Side-chain edits in a minibinder designed against a Flavobacteriales T5 Orf172 domain protein

Target sequence: MRINFTEQNHQEIANLLDSVVNESDATLTLEKNILYGIVPRFLYLLKAKDSSFYKIGITNDLEKRKRELQTGCPLELHYIFAVEADLSDYYGKEIIYLERFLHQNYKECKVLGEWYKLSNIDVCKVYLFLTSPIYARDLCPVGYINYELEGVLISCSI

Starting binder sequence, 90 residues: MREIFRELRRITEEDPELAERARRFWDLFERIVARFTEEHLDEVERYLREYLEVSPDHSTRRILRNLAKAAMLPSGAITHEEYLELRRLA

Predicted starting complex, target first:
């Protein structure tokens, strides 16, 4: 079960990551988090049930974050998946940069805020990117595959 | 058992600080992957070879964490509880 990354995709990904690293907003976020001791631990994909709308976000507490977001959403929210930062990433640097990369990569799919209208192929690509030994070496899945995600991954790899 | 597992076990069990932890990890890991299909084992090995090619540092903890991750990724291969225990041991 894999997204077909072409050779050109690797260079495109590298260029976008360079762009994110050089972006002052991501750097300022990291510096602010260091100053205040805020350490994001999770990068997640959250779905509004029965829709094509997904939120790409970071948090240090997945259940608290979902409860906060549910207050403003009339559709039931559930996590499709999440990945956890390694303990050696004291400042959540990898999490912050990879979240920014995903926001930039999917900006044309953006609906409002950090919500995106994603296809099943897009969801597969996000999952495979965040589990990649190349791009997300030190990120670990949170512990189980959501049944909806499993169905999406199967449909995209056939 | 795949040769890549044998070699990585040797390397991690030679770690002077983490050898006992690596032994406990590998005892569980080998029980888990003993149930894998050849296709699942191919997926695990493919992941690990990519990891080893692009990573300049292969600390014992990083190797063990990537073994746990590699075993979790094949569809339906391991339970949530098994994955969490591998992570705890890594």

The target is a bacteriophage T5 Orf172 DNA-binding domain-containing protein from Flavobacteriales. The site centers on its loop from S132 to Y144, which offers nonpolar side chains, exposed backbone and the charged pair R137 and D138. Target Y127, T131, E84 and D86 lie nearby, and the binder meets this surface with helices 3, 4 and 5. All structures and outcomes here are computed, and none has been checked by experiment. Each mutant is made from the current lead, initially the starting binder.

The first mutant, H80→Y/R87→M, is predicted to bind much worse. In helix 5 of the current lead, H80 rests against target G143 and Y144, while binder R87 forms a salt bridge with target E84, touches C140 and hydrogen-bonds to the P141 backbone. The mutant cannot be placed reliably on the target, and the effects of its two edits cannot be separated.

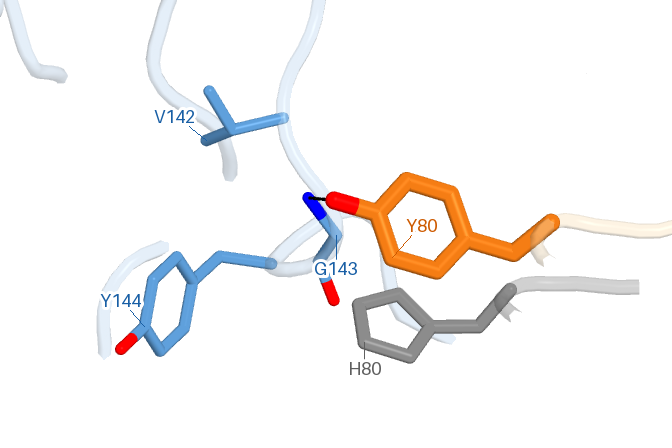
H80→Y beside target V142, G143 and Y144, with the old side chain gray, the new one orange and the target's residues blue. Throughout, dashed lines are the polar contacts of just the one model drawn; the text counts only contacts that most of the models share.

P56→D/Y83→I is a poorer predicted binder. Binder loop residue P56 only grazes target R137, whereas Y83 in helix 5 lies against target P141 and G143 and hydrogen-bonds to the P141 backbone. Neither replacement holds a steady contact, and the binder shifts. Losing the tyrosine seems the likelier cause, since isoleucine has neither its reach nor its hydroxyl.

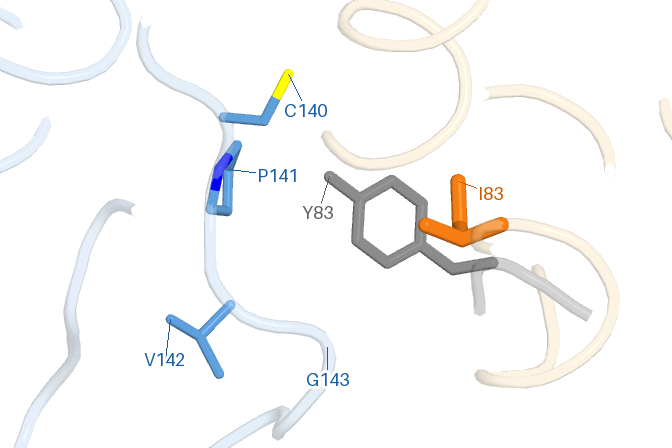
Y83→I beside target C140 through G143.

Y83→R is computed to be strongly unfavorable. No dependable binding arrangement emerges. Arginine is long and can donate hydrogen bonds, so the result suggests that target P141 also calls for a rigid, uncharged ring.

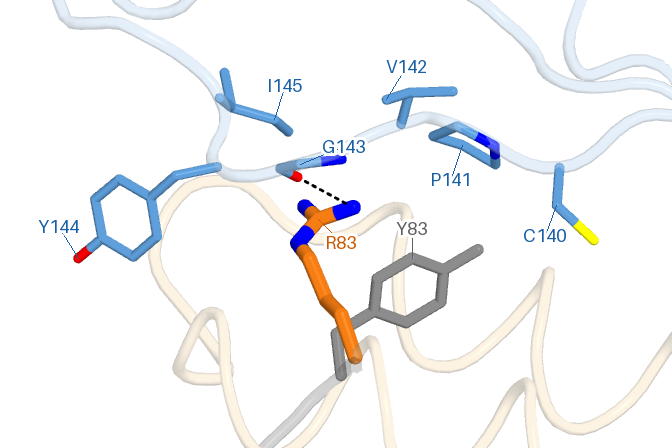
Y83→R with target residues C140 through I145.

L84→E is expected to help, and this mutant becomes the current lead. The leucine in helix 5 hardly reaches target V142, while the glutamate hydrogen-bonds to the backbone of target G143. A polar group plausibly suits this exposed backbone better. Elsewhere, binder L73 gains contact with target R2, and binder M72 leaves target Y144.

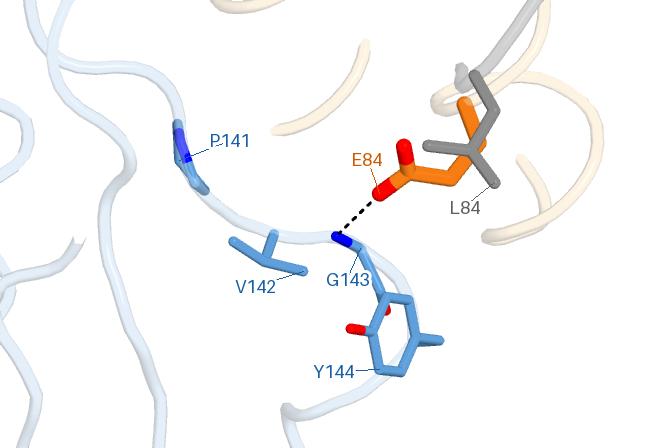
L84→E next to target P141 through Y144.

With R65→E, the binder is predicted to bind much worse. R65 in helix 4 forms salt bridges with target D86 and D138 and leans on C140. Glutamate gives up those contacts and puts a negative charge beside target D86, probably turning attraction into repulsion. Binder R61 and R62 pair with that aspartate instead, without making up the loss.

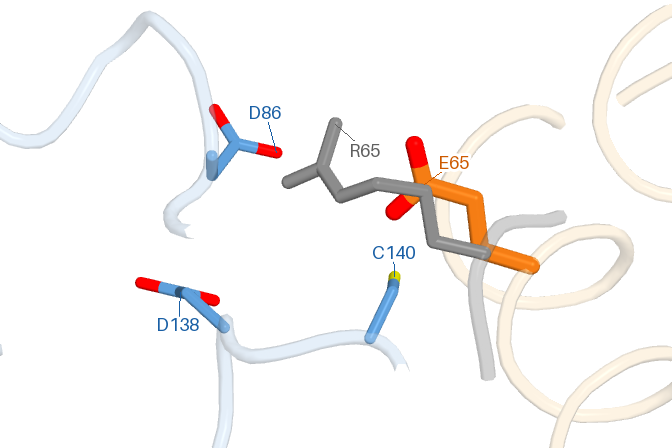
R65→E among target D86, D138 and C140.

The loop edit S75→I is computed to be favorable and joins L84→E in the current lead. Serine hydrogen-bonds to target E150, whereas isoleucine settles against L153 and I154 on a target helix. Covering these nonpolar side chains is probably worth more than a hydrogen bond for which water competes. Binder L73 loses its contact with target R2.

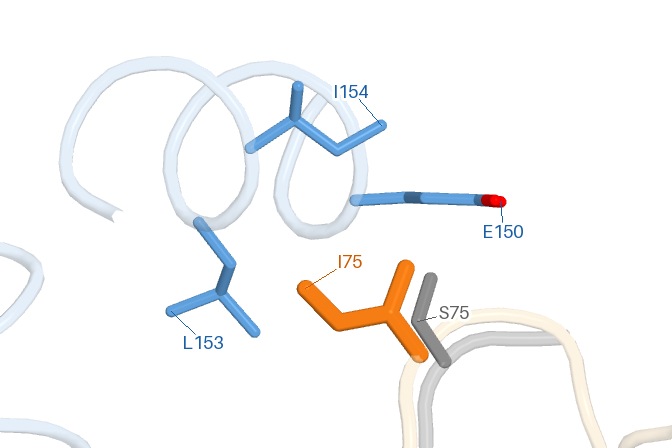
S75→I with target E150, L153 and I154.

R87→W is expected to hurt greatly. It removes the salt bridge from helix 5 to target E84, and the binder's placement becomes uncertain. Tryptophan cannot supply the charge, and its bulky ring may also be hard to accommodate.

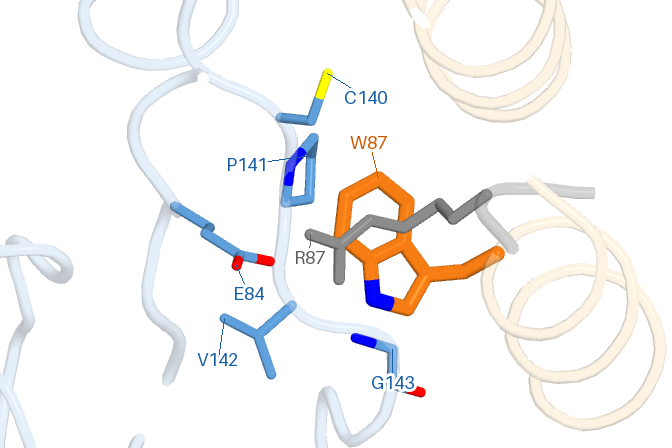
R87→W near target E84 and C140 through G143.

K69→I/I75→W is a far poorer predicted binder. K69 in helix 4 lies against target T131 and P141 and donates hydrogen bonds to the backbone of A136 and L139, which an isoleucine side chain cannot do. Tryptophan at binder position 75 may also be too large for target L153 and I154. The mutant has no reliable modelled position, and either edit could be responsible.

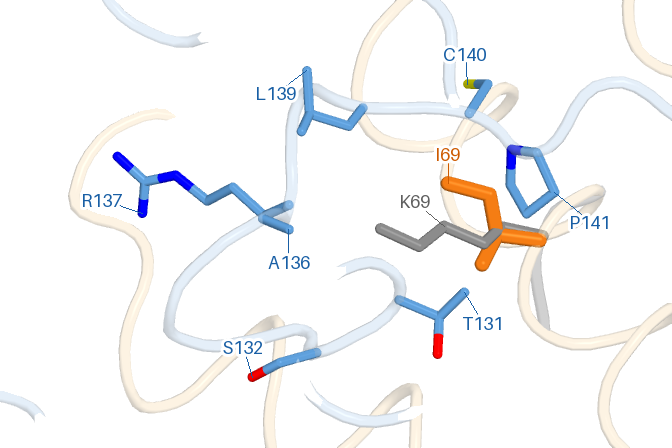
K69→I, with the mutant laid onto the earlier design's pose, near target T131, A136, L139 and P141.

Y51→Q/R62→H is computed to be highly unfavorable. Y51 in helix 3 lies along target R137, but glutamine contacts target P133 instead. R62 in helix 4 forms a salt bridge with target D138 despite the like charge of neighboring R137, whereas histidine merely brushes R137. A weaker hold on this charged pair may explain the result, though binder L73 also parts from target Y127.

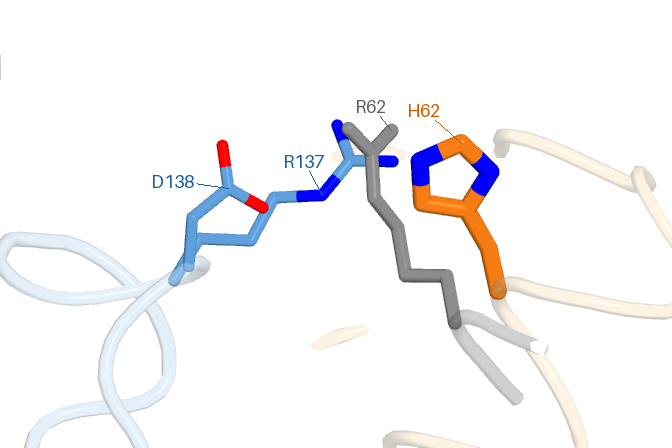
R62→H beside target R137 and D138.

The mutant R65→Y is predicted to bind much worse. Tyrosine touches target D86 and C140 but cannot reproduce the arginine's salt bridge to D86. Filling the space thus appears to be a poor substitute for complementing the charge.

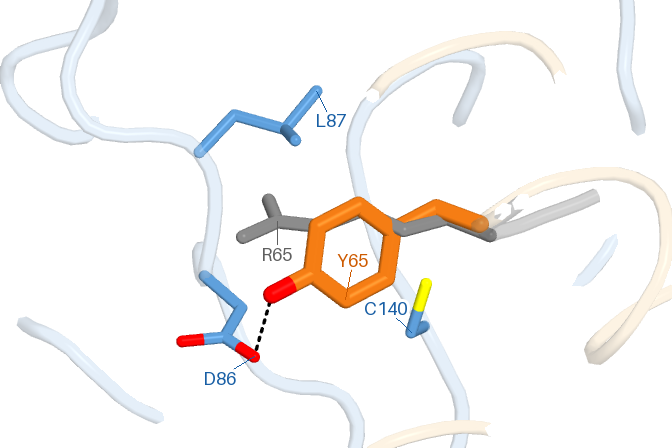
R65→Y with target D86, L87 and C140.

R87→N is expected to hurt. The short, neutral asparagine finds no lasting partner, so the salt bridge to target E84 disappears. The binder's own E84 also loses its hydrogen bond to target G143. The penalty is smaller than with tryptophan, consistent with lost charge costing both mutants and bulk adding to the cost.

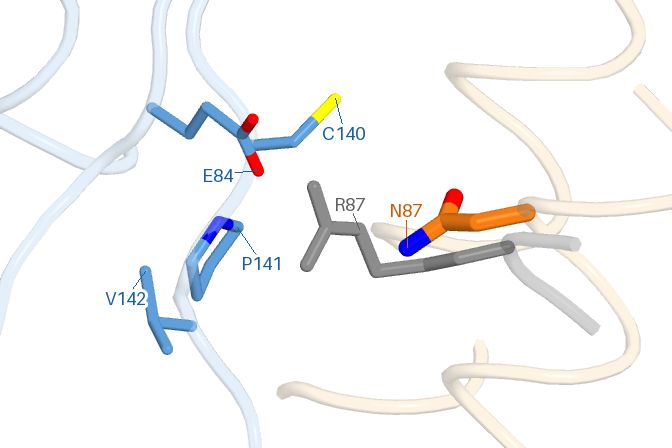
R87→N near target E84, C140, P141 and V142.

Y47→E/R62→T makes a much poorer predicted binder. In helix 3, glutamate still touches target P133, as Y47 does, but offers the proline no aromatic face. Threonine contacts target R137 and gives up the salt bridge to D138. Neighboring contacts rearrange, with binder L73 again leaving target Y127. Both mutants lacking binder R62 point to a role for its salt bridge, although neither isolates it.

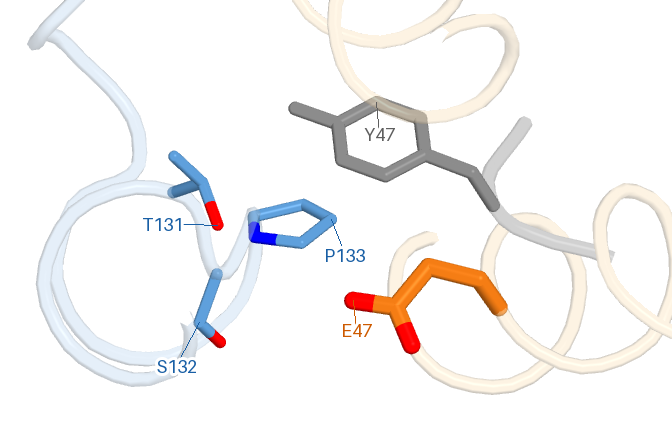
Y47→E beside target T131, S132 and P133.

Y51→F/M72→F is predicted to bind better, and both edits pass into the current lead. Binder F51 keeps a ring against target R137. In helix 4, F72 retains the methionine's contact with target P141 and extends to G143, where the lack of a side chain may let a flat ring lie close. Binder N66 and R87 gain contacts with target R137 and C140, respectively, while binder S55 loses its hydrogen bond to R137. The benefit cannot be assigned to either edit alone.

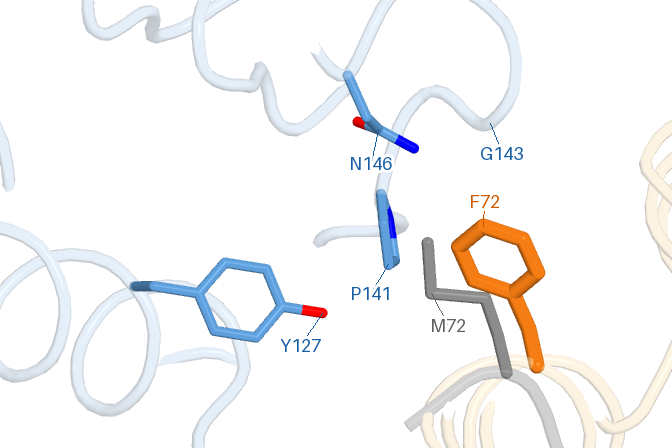
M72→F among target Y127, P141, G143 and N146.

Made again in this background, Y83→R is computed to be strongly unfavorable. The tyrosine's ring contact and backbone hydrogen bond with target P141 are removed, and once more the binder has no trustworthy placement. The accumulated edits apparently do not relieve the dependence on this residue.

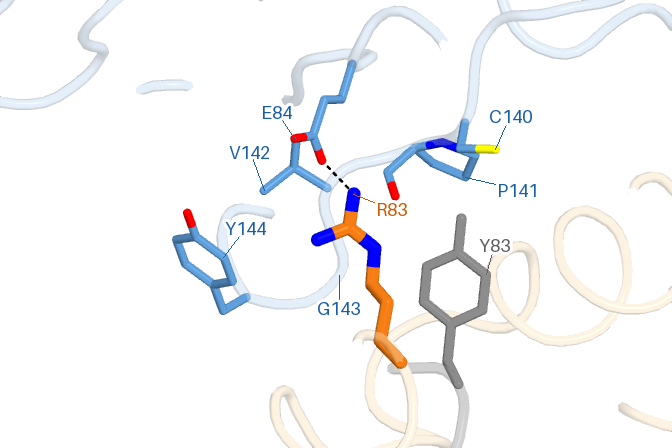
Y83→R with target E84 and C140 through Y144.

R65→N/F72→T is a poorer predicted binder. Asparagine replaces the salt bridge to target D86 with a hydrogen bond, while the small threonine scarcely reaches target P141 and loses G143. Binder N66 also stops resting on target R137. The retained polar link may explain why the penalty is milder than with glutamate or tyrosine at position 65, but the second edit and different background cloud the comparison.

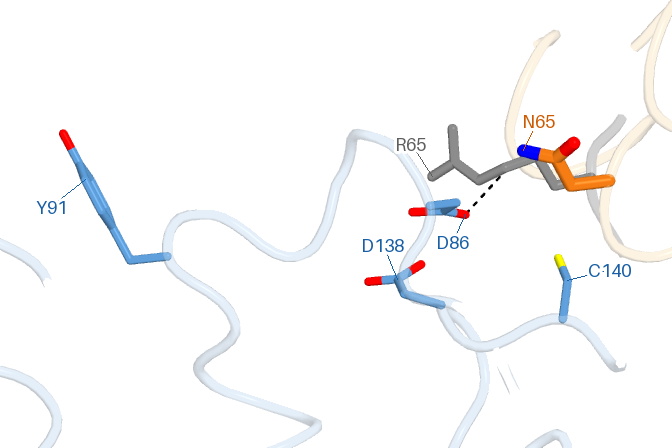
R65→N near target D86, Y91, D138 and C140.

The best design overall carries Y51→F/M72→F/S75→I/L84→E. It has a confidently modelled interface and is predicted to bind far better than the starting binder.

Final binder sequence: MREIFRELRRITEEDPELAERARRFWDLFERIVARFTEEHLDEVERYLREFLEVSPDHSTRRILRNLAKAAFLPIGAITHEEYEELRRLA

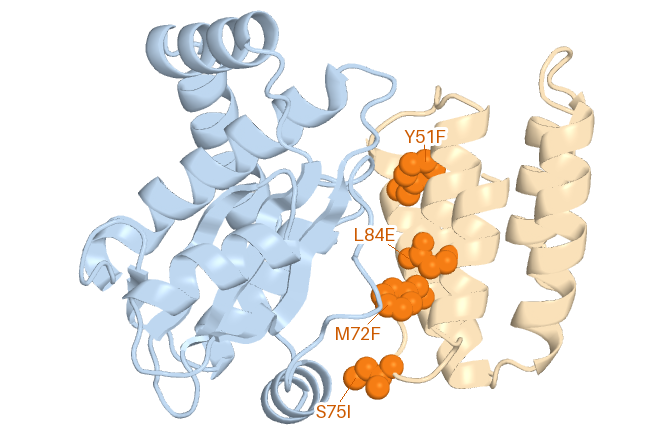
The whole final complex, with the target pale blue, the binder pale orange and the side chains that differ from the start as orange spheres.

Against this target, the predictions favor a binder that covers the central loop with aromatic rings and meets the nearby acids with positive charges. Single edits support tyrosine at binder position 83 against target P141, arginines at 65 and 87 facing target D86 and E84, and isoleucine at 75 on target L153 and I154. Glutamate at binder position 84 is also favored, though its hydrogen bond is not among the final contacts. Paired edits suggest, less directly, keeping binder K69 for the loop backbone, binder R62 for target D138, and rings at binder positions 47, 51 and 72 for target P133, R137 and P141. The changes to avoid are neutralizing or reversing those positive charges and trading the rings for small or charged side chains.